The target is the sporulation protein YabP from Eubacteriales.

Target sequence: MPQDKLNQMISHHLILQNREKLSVSGVEDVENFDDREIVIVTSHGKLTVTGSGLHMGRLSLDEGELAIEGIVDTLEYSADHDRRGFLSRLFG

Starting nanobody binder, numbered sequentially along the chain: QVQLQESGGGLVQAGGSLRLSCVASGRISSLDTMVWFRQAPGKERKFVAAINPSGISYAESVKGRFTISRDNAKNTVHLQMNSLKPEDTAVYYCHSYDSGTKESYWGKGTQVTVSS

Structure prediction before any mutation:
């Protein structure tokens, strides 16, 4: 029984099919979106997707799911609060 | 081939309401997904609300205050914005994907300014 309380251990997965369809779980917010770049706040860090013709195929923030379609060129995580990147900047 | 035109922005006091419209025109096939984004000065463009065949989604910061809707006959999407806060000040952009042509489009944006 996948209840919200049982899903408090938020997982994050990426599934990329043929570089044309990207399924993302653990989605908390979408910060930037255009046809060349999408920035997604996930439970495990901020993910930047670059490509061409990118568009939102499906979004459910209640379920933490996002589908992106288009041609995907890069996937890059930034160091954020989940990976202590914030603390590294504070000590520099 | 598709043009998106936003309207309904303006200056409003905190607690007030505005209704944005986005009208799609041109060579339209099937506009399945209509999305509102906003961009505050010096910040990144952020998702606000989307309507597509799978349903409606809202950013957490606007849930309960904003309502996205679609006019069946007019290729128009609306964003009803209630209980506006100064933090809602931004240029609001309409974004659309046409699943028939597999192309996406952006409007030029409409300014919303919420004063205290």
């Amino acid at each position: 029984m996948p209840q919200d309380k049982l899903n408090q251990m938020i997982s994050h997965h990426l599934i990329l099919q043929n570089r044309e369809k990207l399924s993302v779980s653990g989605v908390e917010d979408v910060e930037n979106f255009d046809d060349r770049e999408i920035v997604i706040v996930t439970s495990h860090g901020k993910l930047t997707v670059t490509g061409s013709g990118l568009h939102m195929g499906r979004l459910s923030l209640d379920e933490g799911e996002l589908a992106i379609e288009g041609i995907v060129d890069t996937l890059e995580y930034s160091a954020d609060h989940d990976r202590r990147g914030f603390l590294s900047r504070l000590f520099g | 081939q598709v043009q998106l035109q936003e309207s309904g922005g303006g200056l409003v006091q905190a607690g007030g309401s505005l209704r944005l419209s986005c009208v799609a025109s041109g060579r339209i096939s099937s506009l399945d997904t209509m999305v509102w984004f906003r961009q505050a000065p010096g910040k990144e463009r952020k998702f606000v609300a989307a309507i597509n065949p799978s349903g409606i989604s809202y950013a957490e910061s606007v849930k309960g205050r904003f309502t996205i809707s679609r006019d069946n006959a007019k290729n128009t999407v609306h964003l009803q914005m209630n209980s506006l806060k100064p933090e809602d000040t931004a240029v609001y952009y309409c974004h659309s994907y046409d699943s028939g042509t597999k192309e996406s489009y952006w409007g030029k944006g409409t300014q919303v300014t919420v004063s205290s």

Every structure and effect on binding here is computed, a model's judgement of the interface and not a measurement.

Is the binder predicted to bind the target better with S57T?

Prediction: No, about the same. In the binder's CDR2, Ser57 rests against target Leu59 and hydrogen-bonds to its backbone. Threonine, which also carries a hydroxyl, does both too. The starting design remains the template, the best design so far, on which each step builds.

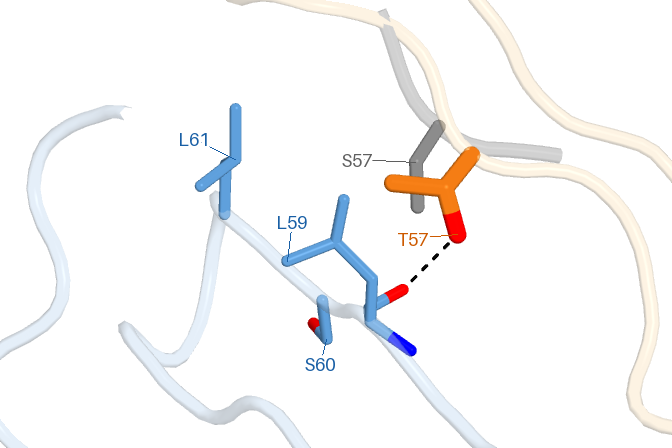
S57T, with the old side chain in gray, the new one in orange, and target Leu59, Ser60 and Leu61 in blue. Throughout, dashed lines are the polar contacts of just the one model drawn; only those that persist from model to model count as bonds in the text.

What does S54K+Y97N do to the modelled strength of the complex?

Prediction: Weakens it greatly. In the template, Ser54 of CDR2 grazes target Arg58, while Tyr97 of CDR3 lies against target His55 and hydrogen-bonds to it. The variant cannot be placed reliably on the target, and this step alone cannot divide the blame.

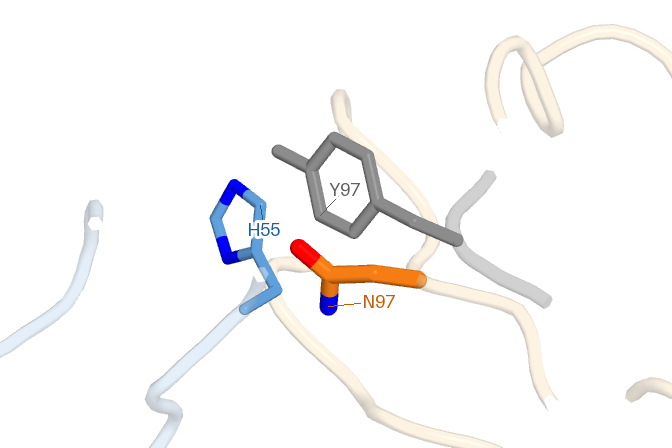
Y97N beside target His55, with the variant laid onto the template's pose.

Is the T33R variant expected to bind more tightly than the template does?

Prediction: No, far less tightly. Thr33 of the binder's CDR1 only brushes target Met56. With the long, positive arginine there, no dependable binding arrangement emerges, so there are no new contacts to explain the loss.

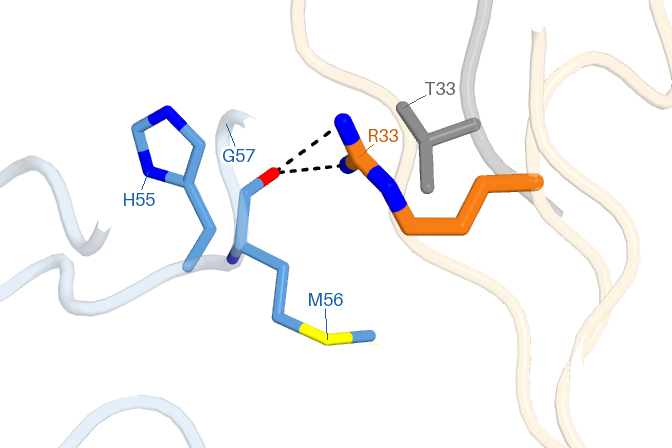
T33R with target His55, Met56 and Gly57.

Can T33D be regarded as beneficial for predicted engagement of the target?

Prediction: No, it is inconsequential. Where threonine hardly reached target Met56, binder Asp33 forms a salt bridge with target Arg58. Binder Asn52 and Pro53 also settle against that arginine, and binder Tyr97 gains a hydrogen bond to target Glu69. Added contacts need not mean a better design, and the template keeps Thr33.

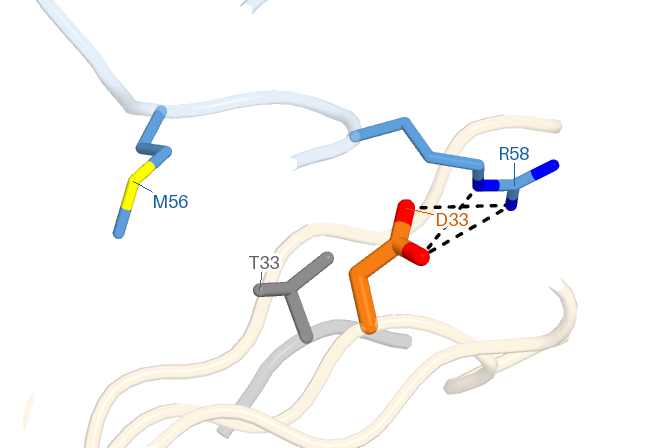
T33D with target Met56 and Arg58.

Could you check whether Y97I gives the target a stronger predicted partner than the template?

Prediction: No, a weaker one. Isoleucine has neither the ring nor the hydroxyl that binder Tyr97 offers target His55, and the variant's position on the target is uncertain. A greasy side chain alone appears insufficient here.

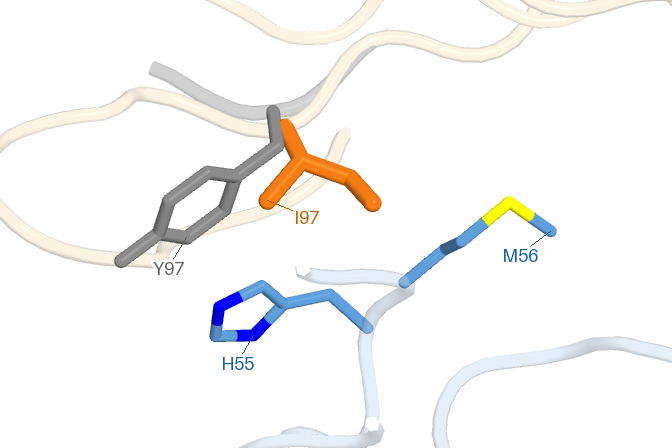
Y97I near target His55 and Met56, with the variant superimposed on the template's pose.

In your opinion, does Y97N push the computed affinity up or down?

Prediction: Down. Asparagine can form hydrogen bonds, but it is much shorter than the tyrosine that lay against target His55, and no trustworthy complex results. Polarity alone seems insufficient as well.

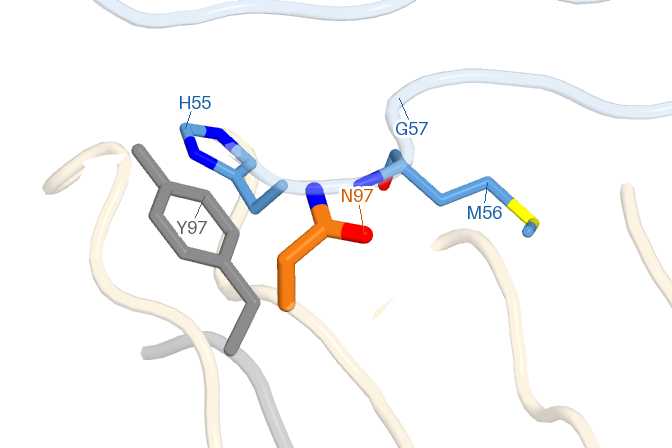
Y97N with target His55, Met56 and Gly57.

Should we expect the binder to bind better with Y97E?

Prediction: No, far worse. A flexible, negative side chain replaces the binder's ring beside target His55, and the binder finds no convincing placement. With isoleucine and asparagine also losing, the likely common cause is the missing aromatic surface.

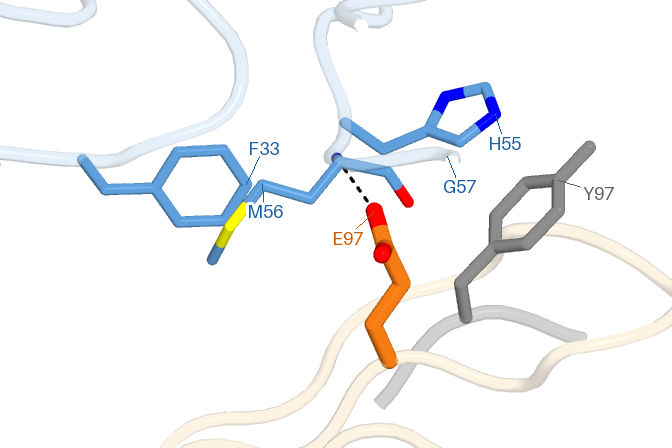
Y97E with target Phe33, His55, Met56 and Gly57.

What does A50S+S104P do to the predicted strength of the complex?

Prediction: Weakens it. Binder Ala50 in CDR2 has no lasting target contact, and Ser104 in CDR3 only skims target Leu54. The variant has no reliable bound structure. Proline might distort the loop, or serine might disturb the binder's own packing, but neither is tested alone.

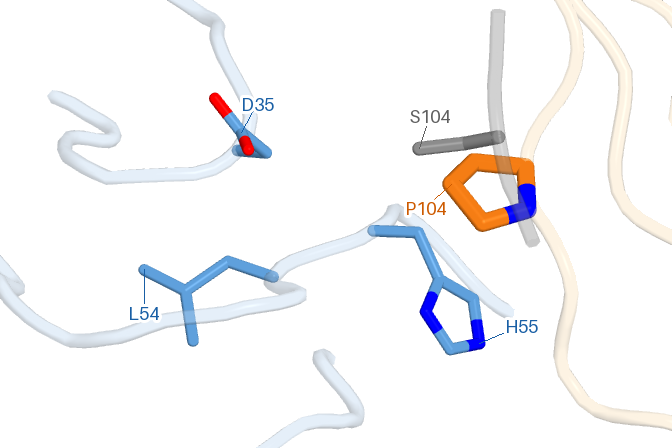
S104P with target Asp35, Leu54 and His55.

Does the Y58W+Y97L variant, as modelled, bind more tightly than the template?

Prediction: No, far less tightly. Binder Tyr58 in CDR2 makes only glancing contact with target Leu61, whereas Tyr97 engages target His55 directly. How the variant would sit is unresolved. The loss fits a need for a ring at binder position 97, though Trp58 may contribute.

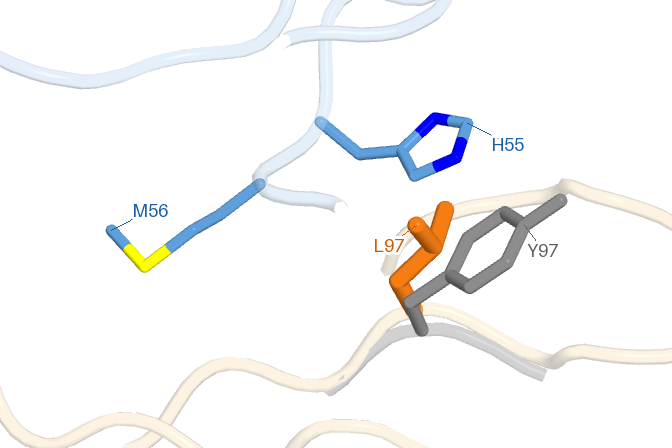
Y97L near target His55 and Met56, with the variant overlaid on the template's pose.

Can S57P be counted as beneficial for modelled engagement of the target?

Prediction: No, it makes little difference. Proline gives up the binder serine's hydrogen bond to the backbone of target Leu59, but presses against both Leu59 and Leu61. The added nonpolar contact may offset the lost bond. The starting design is still the template.

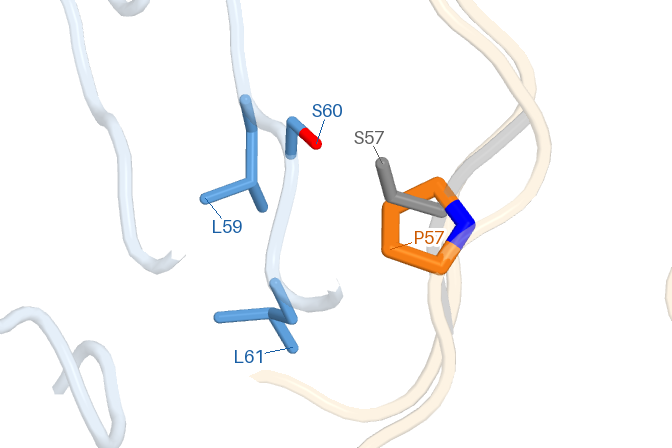
S57P with target Leu59, Ser60 and Leu61.

Could you work out whether N52I is expected to give the target a stronger partner?

Prediction: Yes, a stronger partner. Asn52 in the binder's CDR2 scarcely reaches target Gly57 and Arg58, while isoleucine nestles against Met56, Arg58 and Leu59. A nonpolar side chain plausibly suits the methionine, the leucine and the arginine's carbon stem. Elsewhere, binder Phe37 gains contact with target Glu31 and Asn32, binder Glu44 meets target Glu31, and binder Trp106 leaves target Phe33. N52I joins the template.

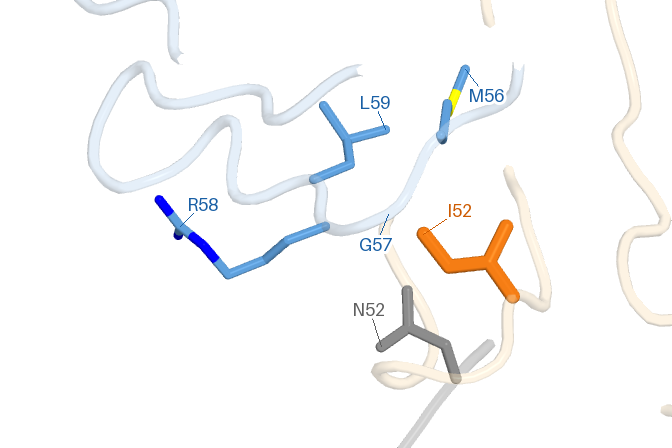
N52I with target Met56, Gly57, Arg58 and Leu59.

Would you say T33R+A59R pushes the predicted affinity up or down?

Prediction: Up. Binder Thr33 has no stable contact in this template, but Arg33 lies along target His55 and hydrogen-bonds to the backbone of Met56. In CDR2, Ala59 merely grazes target Leu61, whereas Arg59 forms a salt bridge with target Asp29. Binder Ser57 also regains its bond to the backbone of target Leu59, and binder Tyr97 leans on target Gly53.

T33R alone was very damaging in the starting design, so its effect may depend on Ile52 or Arg59, or the new salt bridge may outweigh its cost. Both substitutions enter the template.

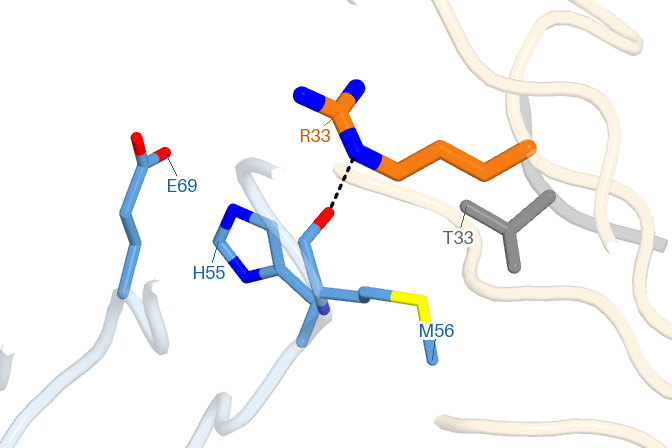
T33R with target His55, Met56 and Glu69.

Is the binder computed to bind better with V35L+Y97W?

Prediction: Yes, better. Val35 in the binder's CDR1 makes no persistent contact, but the longer leucine reaches target Met56. Trp97 drops tyrosine's hydrogen bond to the backbone of target Gly53 while staying against Gly53 and His55, which suggests that the ring matters more than the hydroxyl. Binder Glu103 also meets target Asp35, and binder Trp106 hydrogen-bonds to target Asp34. Neither substitution can claim the gain alone, and both are carried forward.

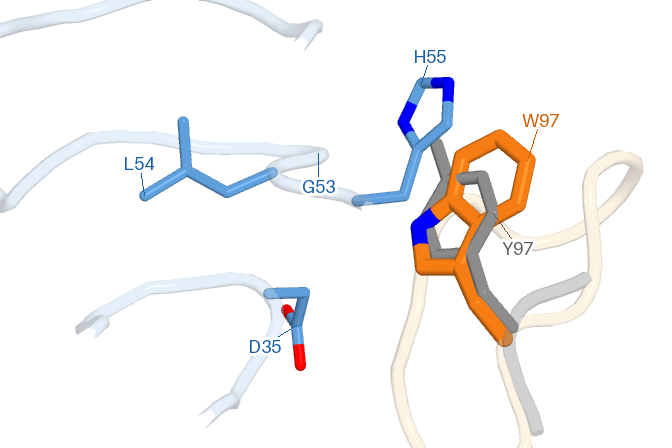
Y97W with target Asp35, Gly53, Leu54 and His55.

What does W97N+E103K do to the computed strength of the complex?

Prediction: Weakens it greatly. Binder Asn97 loses tryptophan's contact with target Gly53, although it touches Phe33 and His55 and hydrogen-bonds to the backbones of Leu54 and Met56. In CDR3, Lys103 hardly reaches target Asp35, where glutamate rested, despite its complementary charge. Binder Ile52 picks up target Arg58. The new contacts may be a poor exchange for the large ring, but the two substitutions are not separated here.

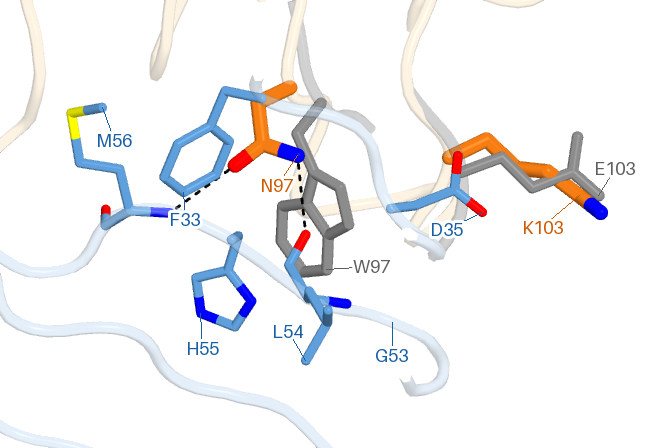
W97N+E103K with target Phe33, Asp35, Gly53, Leu54, His55 and Met56.

Is the R59A+W97Y variant predicted to bind more tightly than the template?

Prediction: No, less tightly. Both binder positions return to their starting residues. Ala59 gives up the salt bridge to target Asp29 and just brushes Leu61. Tyr97 keeps contact with target Gly53 and His55, adding Asp35 and a bond to the Gly53 backbone, while binder Glu103 slips off target Asp35. The lost salt bridge is a plausible cause, though the smaller ring may share the responsibility.

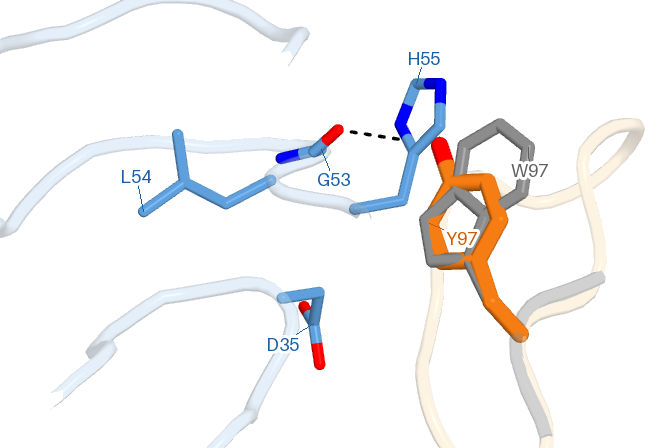
W97Y with target Asp35, Gly53, Leu54 and His55.

Can H95Y+W97I be regarded as beneficial for expected engagement of the target?

Prediction: No, it is highly detrimental. His95 in the binder's CDR3 sits against target Phe33 and hydrogen-bonds to its backbone, whereas tyrosine touches Phe33 and Asp34 without that bond. Binder Ile97 keeps target His55 but loses Gly53.

Farther away, binder Ser54 and Ser57 lose their bonds to the target backbone, and binder Glu103 leaves target Asp35. New contacts from binder Ile52, Ser104 and Trp106 do not compensate. Such scattered changes suggest that the pair shifts how the binder sits.

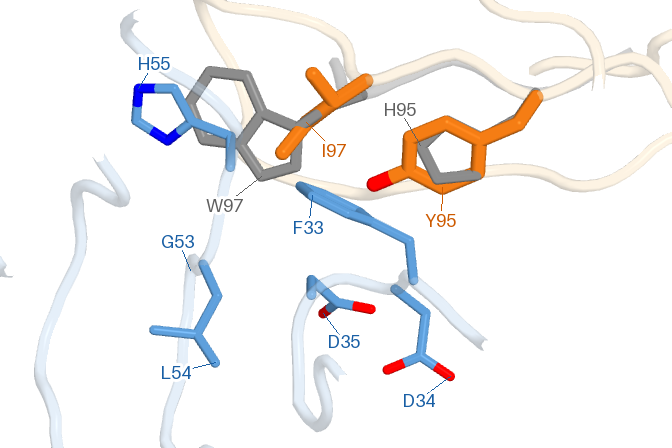
H95Y+W97I with target Phe33, Asp34, Asp35, Gly53, Leu54 and His55.

Can you tell whether R59F gives the target a stronger predicted partner than the template?

Prediction: No, a much weaker one. Phenylalanine cannot reproduce the salt bridge from binder Arg59 to target Asp29, and the complex is no longer modelled with confidence. Since designs with alanine here can still dock, the bulky ring may be a liability beyond the lost charge.

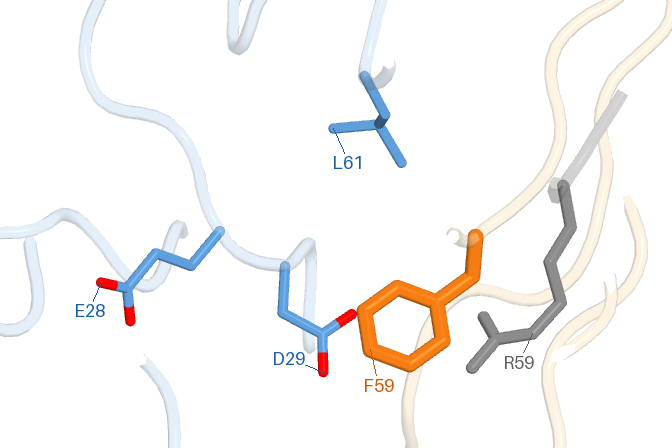
R59F with target Glu28, Asp29 and Leu61.

In your view, does K102N+E103A push the modelled affinity up or down?

Prediction: Neither direction, it seems. In the binder's CDR3, position 102 only skims target Asp35 and Gly53, whether lysine or asparagine. Ala103 retains little of glutamate's contact with target Asp35, and binder Trp97 loses its contact with target Gly53. Those contacts appear dispensable, and the template stays as it is.

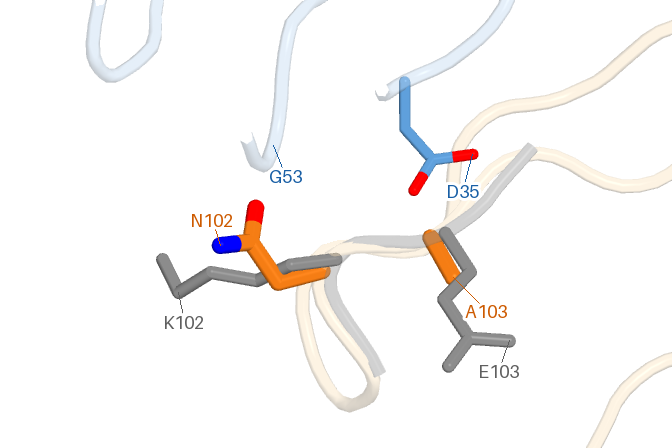
K102N+E103A with target Asp35 and Gly53.

The best design overall carries T33R+V35L+N52I+A59R+Y97W. It is predicted to bind far better than the starting design, with a confidently modelled interface.

Final sequence: QVQLQESGGGLVQAGGSLRLSCVASGRISSLDRMLWFRQAPGKERKFVAAIIPSGISYRESVKGRFTISRDNAKNTVHLQMNSLKPEDTAVYYCHSWDSGTKESYWGKGTQVTVSS

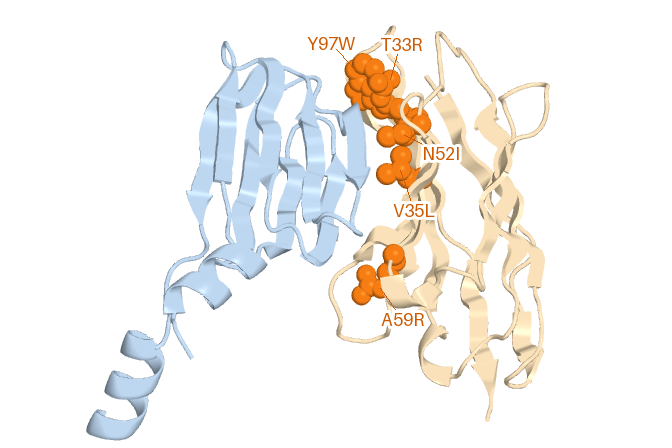
The whole final complex, with the target in pale blue, the binder in pale orange, and side chains that differ from the start as orange spheres.

What, then, does this target want from a binder? The predictions favor an aromatic ring at binder position 97 against target His55, nonpolar side chains such as Ile52 and Leu35 against target Met56, and arginine at binder position 59 opposite target Asp29. Binder Arg33 fits beside target His55 and Met56, but only in the company of other substitutions. Among the gains, only Ile52 is established by a step of its own.

Around these positions, the favored design keeps framework Phe37 against target Val30, Glu31 and Phe33, and framework Phe47 against target Val30, Leu59 and Leu61. Binder His95, Ser54 and Ser57 hydrogen-bond to the target backbone, while binder Lys46 and Lys63 pair with target Asp29 and Asp62, respectively.

Binder positions 57, 102 and 103 tolerate some change. The predictions disfavor a nonaromatic residue at binder position 97, phenylalanine at 59, arginine at 33 on its own, and the pairs A50S+S104P and H95Y+W97I.